Q: The target is a DUF2513 domain-containing protein from Serratia fonticola: MQRNWDLIRDILLKTESLQNNEDLKASDLVGYNADEVRSHFALLGKAGYVELIDVSVLAGKSYILTGLTWAGHDFLDKIKDDTIWRKTVSLVKSKGVELSFDTIKVAVGVVVKNIFE

The starting minibinder is: MSKKIVEHALMVISNHMKPEDYKVAEPILLEMVRKGATLQEVKEFVNALIENPTEDEARAFYAEFLRRR

Predicted structure:
Amino acid sequence: MQRNWDLIRDILLKTESLQNNEDLKASDLVGYNADEVRSHFALLGKAGYVELIDVSVLAGKSYILTGLTWAGHDFLDKIKDDTIWRKTVSLVKSKGVELSFDTIKVAVGVVVKNIFE
Amino acid sequence: MSKKIVEHALMVISNHMKPEDYKVAEPILLEMVRKGATLQEVKEFVNALIENPTEDEARAFYAEFLRRR
Repeated sequence: MQRNWDLIRDILLKTESLQNNEDLKASDLVGYNADEVRSHFALLGKAGYVELIDVSVLAGKSYILTGLTWAGHDFLDKIKDDTIWRKTVSLVKSKGVELSFDTIKVAVGVVVKNIFE
Repeated sequence: MSKKIVEHALMVISNHMKPEDYKVAEPILLEMVRKGATLQEVKEFVNALIENPTEDEARAFYAEFLRRR
């Protein structure tokens, strides 16, 4: 499954915005394919960025997100600003490098430094 | 138990059951949750109804659920 980094950012943003006793389900990500969202919920859980509850049954895999982990907050804080995010994606692509959690973290550092120099 | 977990379980069984059978299964799930059913027990109930979506299956599952507690 190909990672959709705009979807990843949207999931992290919506998860951060959850109030006490709120949870996030795949259908809350309006405008995305539900199977794609469920796969990204699983991806983010395995990466250690979100806390999830596995509600999978015979009808299919399904997850409910309950919050961001400490790492999830830290990653989102780097990419939350839209200008920084767009410049970060552009920088990674301009170097011919694939987007990943690691390449994004490195590129964000460069983008932020260049903005404030 | 999270409200969204219960809503998900109810949505799944409603998609697999005739309305007359669902009218029996819905209150059974809610009562299981009130009596402290675990997530695994809720998933097992849902899976039993996916495989056999009848009020008889829901009642049989509930009888066994009560027996084990």

A: Every structure and binding outcome here is computed, and none is measured.

Q: The first trial is E to R at position 51, where the binder's helix 3 rests on target L58. Is my colleague right that this variant is predicted to bind more poorly than the start?

A: Yes, predicted binding is weaker, so the start remains the running best. No reliable pose emerges, leaving it unclear whether the reversed charge or the longer side chain is responsible.

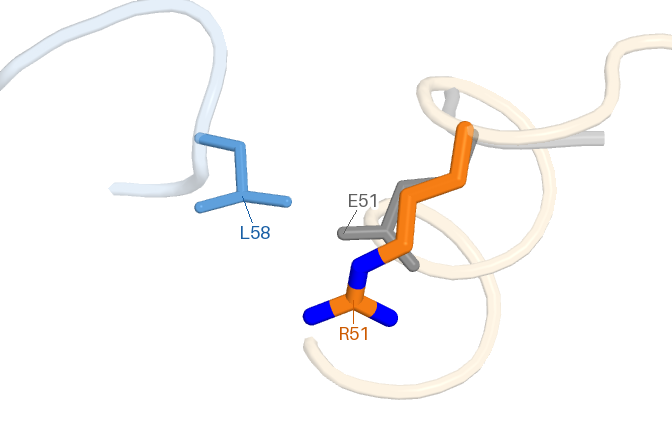
E to R at position 51 beside target L58, with the old side chain gray, the new one orange and target residues blue. These views use one predicted model apiece and draw its polar contacts as dashes; the text goes by what most predictions agree on, which may be fewer bonds.

Q: Binder H8, in helix 1, lies against target V55. Is H to K at position 8 an upgrade?

A: No, it is a large predicted downgrade, with no dependable pose. A flexible, charged lysine may be a poor substitute for a flat ring beside a nonpolar valine.

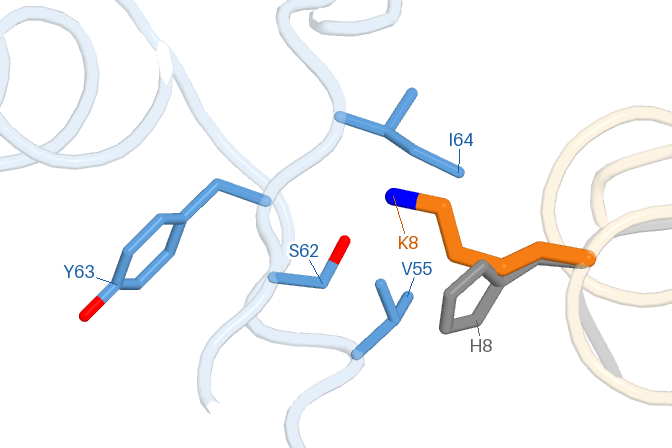
H to K at position 8, laid onto the earlier pose, with target V55, S62, Y63 and I64.

Q: Binder K4, in helix 1, touches target D23 and K25, hydrogen bonds to the D23 backbone and forms a salt bridge with D28. Is K to W at position 4 favourable or unfavourable?

A: Strongly unfavourable in the prediction, and the binder's placement becomes uncertain. The bulky indole may not fit against this polar target loop.

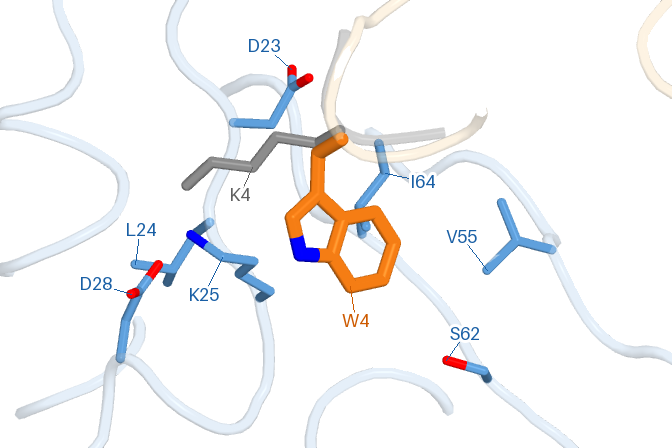
K to W at position 4, with target residues including D23, K25 and D28.

Q: Binder I5, in helix 1, sits against target I53 and V55. What is the effect of I to L at position 5?

A: Sharply negative for predicted binding, with no trustworthy pose. Leucine is similarly nonpolar but branches farther from the backbone, which suggests that shape matters here.

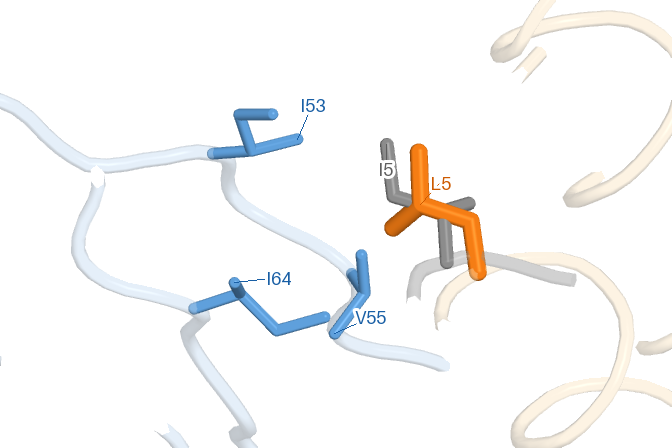
I to L at position 5, with target I53, V55 and I64.

Q: Binder K43, in helix 3, makes a salt bridge and a backbone hydrogen bond with target D54 and touches V55 and V57. Will the target be bound less tightly after K to P at position 43?

A: Yes, far less tightly according to the prediction, which gives no clear pose. Proline cannot pair with the aspartate's charge and probably distorts the helix too.

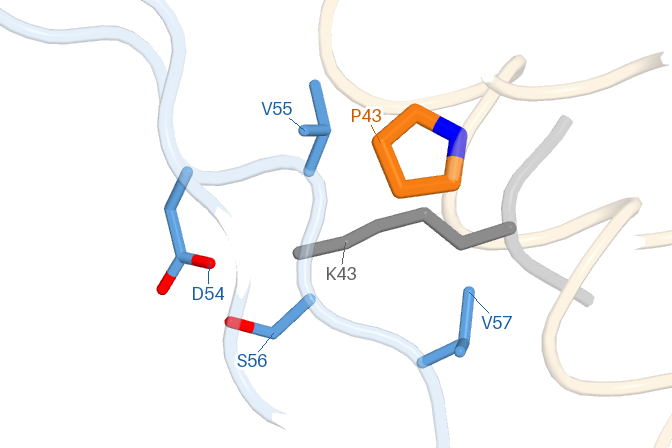
K to P at position 43, with target D54, V55, S56 and V57.

Q: Binder V12, in helix 1, touches target V57. Imagine a version differing only by V to M at position 12. How would its affinity compare?

A: Predicted affinity is roughly unchanged, so the change is not kept. The pose shifts, and M12 meets target K25, V55 and I64. Binder S2 and K4 let go of target D23, while S2 and I5 reach target N21 and binder M1 reaches target I53. These gains and losses may cancel.

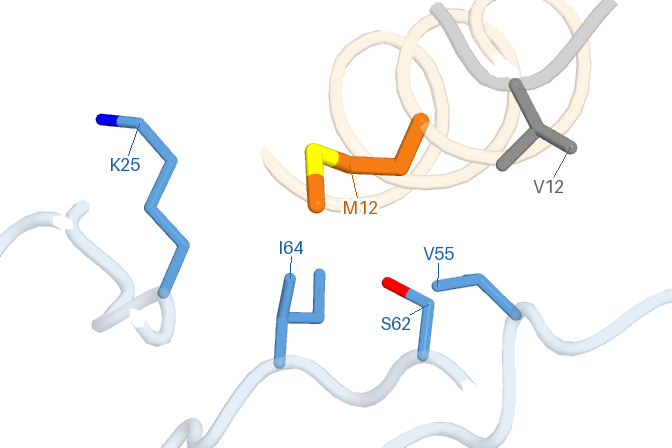
V to M at position 12, with the old binder laid onto the new pose beside target K25, V55, S62 and I64.

Q: Next is H to L at position 8, replacing the ring that touches target V55. Is predicted binding poorer, as my colleague thinks?

A: Yes, it is predicted to be much poorer, and the pose is unresolved. Since both lysine and leucine fare badly, histidine's flat shape or its particular polarity may be what counts.

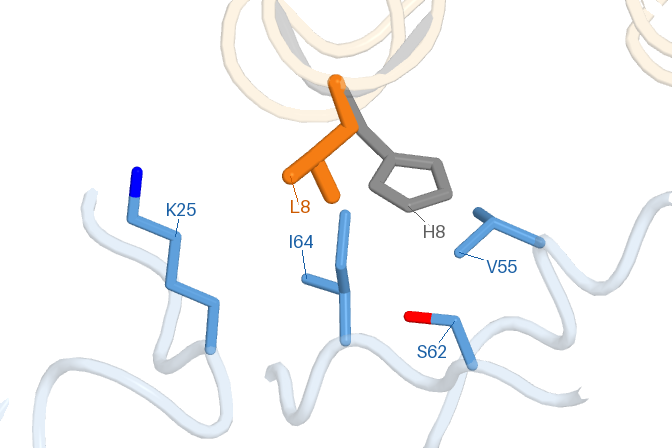
H to L at position 8, laid onto the earlier pose, with target K25, V55, S62 and I64.

Q: Is E to F at position 51, replacing the glutamate against target L58, an upgrade?

A: No, it is a predicted downgrade, without a reliable pose to explain it. Like arginine, phenylalanine adds bulk and removes a negative charge, and either could matter.

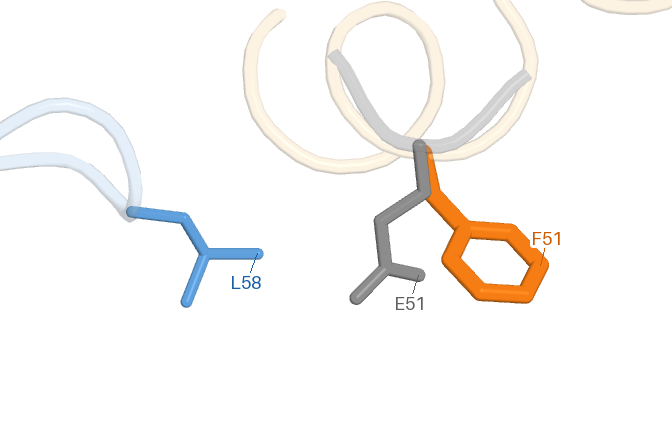
E to F at position 51, with target L58.

Q: Is I to V at position 5, where the isoleucine meets target I53 and V55, favourable or unfavourable?

A: Favourable for predicted binding, and this becomes the running best. V5 keeps both contacts. Binder K43 gains a hydrogen bond to the target S56 backbone, while binder K4 loses its bond to target D23 and sits near the like charge of target K25. Valine, like isoleucine and unlike leucine, branches right next to the backbone, so it may offer a suitable shape in less space.

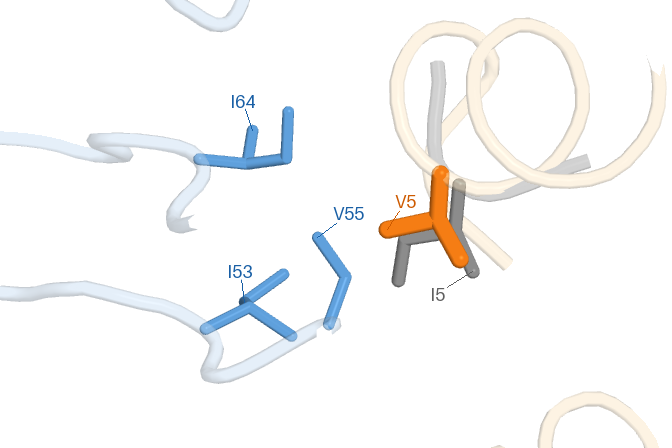
I to V at position 5, with target I53, V55 and I64.

Q: Binder V46, in helix 3, leans on target V57. What is the effect of V to Y at position 46?

A: Strongly negative in the prediction, so valine stays. No convincing pose is found, perhaps because tyrosine is too large for the space beside this target loop.

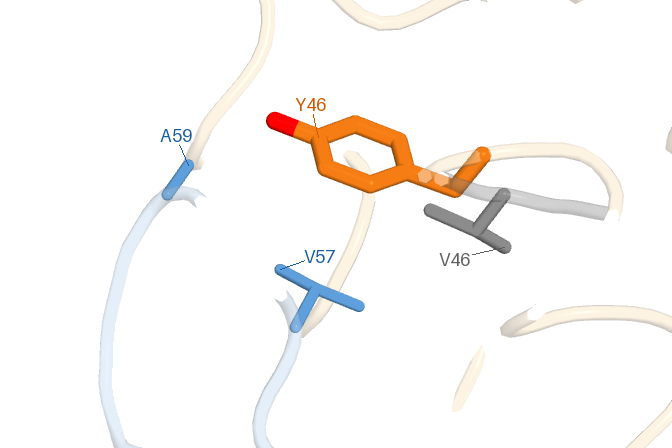
V to Y at position 46, with target V57 and A59.

Q: Binder A9, in helix 1, has no consistent target contact. Will the target be bound less tightly after A to F at position 9?

A: No, it is predicted to be bound more tightly, and F9 joins V5 in the running best. The ring reaches target V55 and V57, probably covering nonpolar surface that alanine cannot. Among other adjustments, binder K4 regains its hydrogen bond to target D23, and binder V12 leaves target V57.

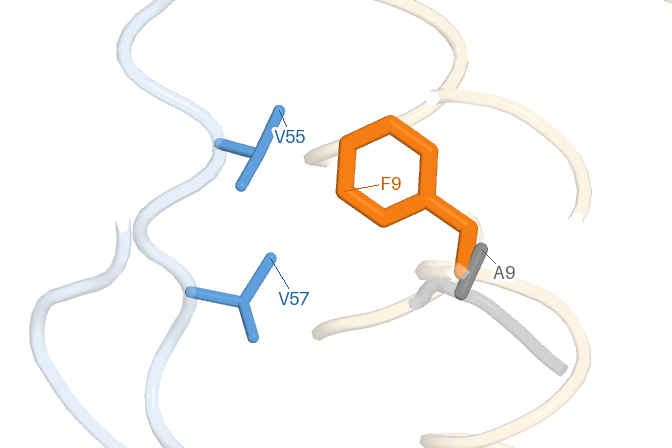
A to F at position 9, with target V55 and V57.

Q: Binder K4 now touches target D23 and bonds to its backbone. How would affinity compare with only K to A at position 4 added?

A: Predicted affinity is higher, so A4 is carried forward. It nestles against target D23 and K25, and binder E7 gains a salt bridge with K25, though binder V5 loses target V55. Given the tryptophan result, a small side chain seems to suit this spot, and removing a positive charge may free K25 to pair with E7.

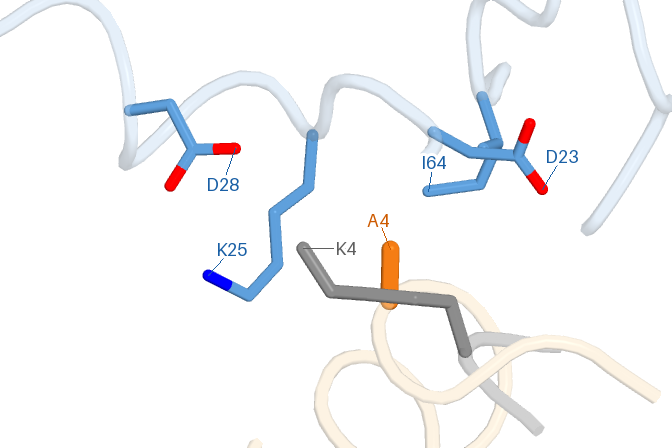
K to A at position 4, with target D23, K25, D28 and I64.

Q: Binder D56, in helix 4, makes no lasting target contact. Is my colleague right to expect poorer binding from D to E at position 56?

A: No, predicted binding is comparable, and the running best stands. Glutamate keeps the charge and also stays clear of the target.

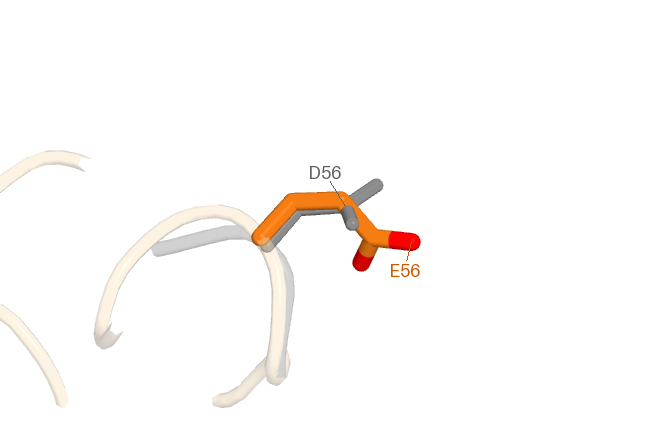
D to E at position 56, with no target residue close enough to draw.

Q: Binder A48, in helix 3, has no regular partner on the target. Is A to S at position 48 an upgrade?

A: No, it is a sideways move in the prediction and is not kept. The added hydroxyl apparently finds nothing on the target to bond with.

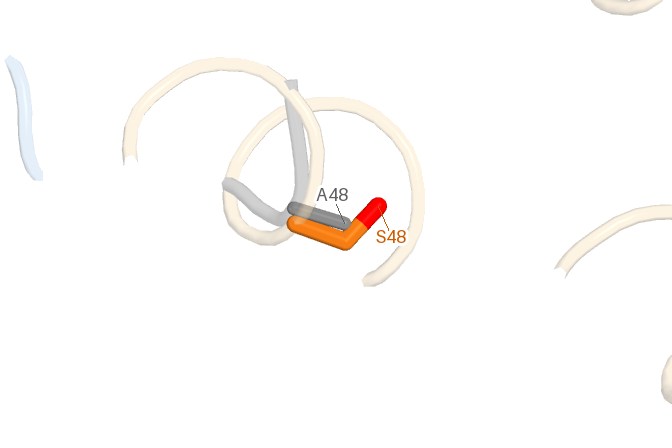
A to S at position 48, with no target residue near enough to show.

Q: Binder N15, in helix 1, also lacks a stable target contact. Is N to D at position 15 favourable or unfavourable?

A: Neither; it is predicted to be neutral, so asparagine stays. Aspartate makes no stable contact either, and its charge is probably too distant to matter.

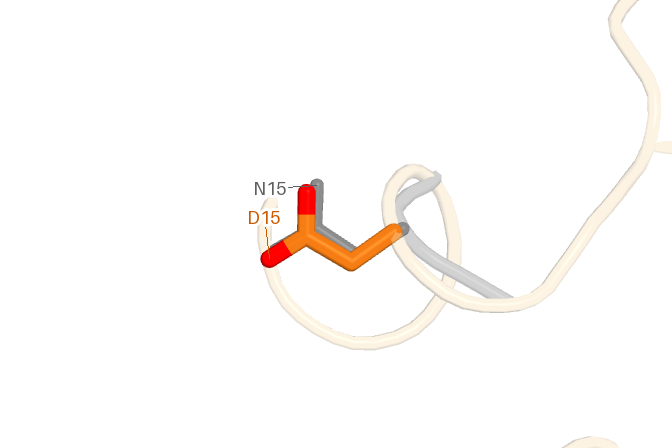
N to D at position 15, with no target residue within drawing range.

Q: Binder I50, in helix 3, lies across target V57, L58 and A59. What is the effect of I to T at position 50?

A: Neutral for predicted binding, and the change is not kept. T50 only grazes target A59. Binder K43 loses its salt bridge, and binder N47 and E51 lose contact with target V57 and L58, respectively. Binder V5 regains target V55 and K43 bonds to the target S56 backbone, which may compensate, though the contacts do not fully explain the tolerance.

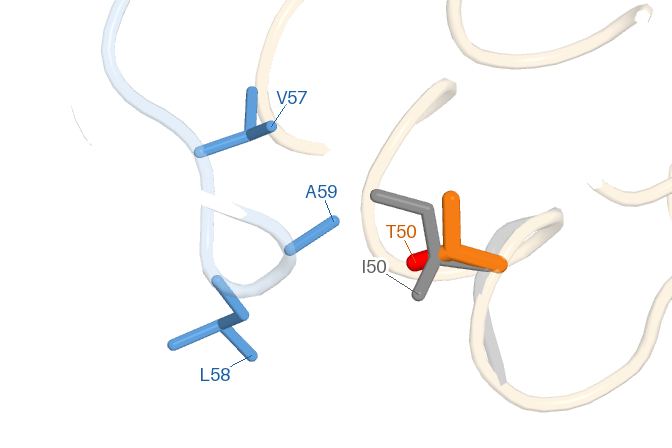
I to T at position 50, with target V57, L58 and A59.

Q: Which design is best overall?

A: The one combining I to V at position 5, A to F at position 9 and K to A at position 4. Its predicted binding is far better than the start's, and its interface is modelled with confidence: MSKAVVEHFLMVISNHMKPEDYKVAEPILLEMVRKGATLQEVKEFVNALIENPTEDEARAFYAEFLRRR

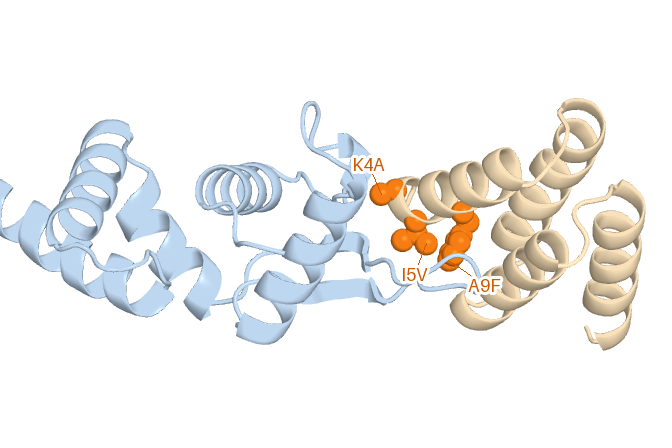
The whole final complex, with the target pale blue, the binder pale orange and side chains that differ from the start as orange spheres.

Q: What does this target want from a binder?

A: The predictions favour well-fitted nonpolar cover for the target loop from V55 to A59 and for nearby I64. In the final helix 1, the aromatic F9 covers target V55, the H8 ring meets V55 and I64, and the compact, branched V5 now rests on I64. At the polar edge, they favour a small A4, an acidic E7 paired with target K25, and the S2 hydrogen bond to target D23.

In helix 3, they favour a positive K43 against target D54, a small nonpolar V46 on target V57, and the N47 amide bonded to the target L58 backbone. Binder I50 and E51 complete the cover, with threonine tolerated at 50.

They disfavour large aromatics at binder positions 4 and 46, leucine at 5, lysine or leucine at 8, proline at 43, and arginine or phenylalanine at 51. Mild changes away from the interface, at 15, 48 and 56, bring no predicted gain.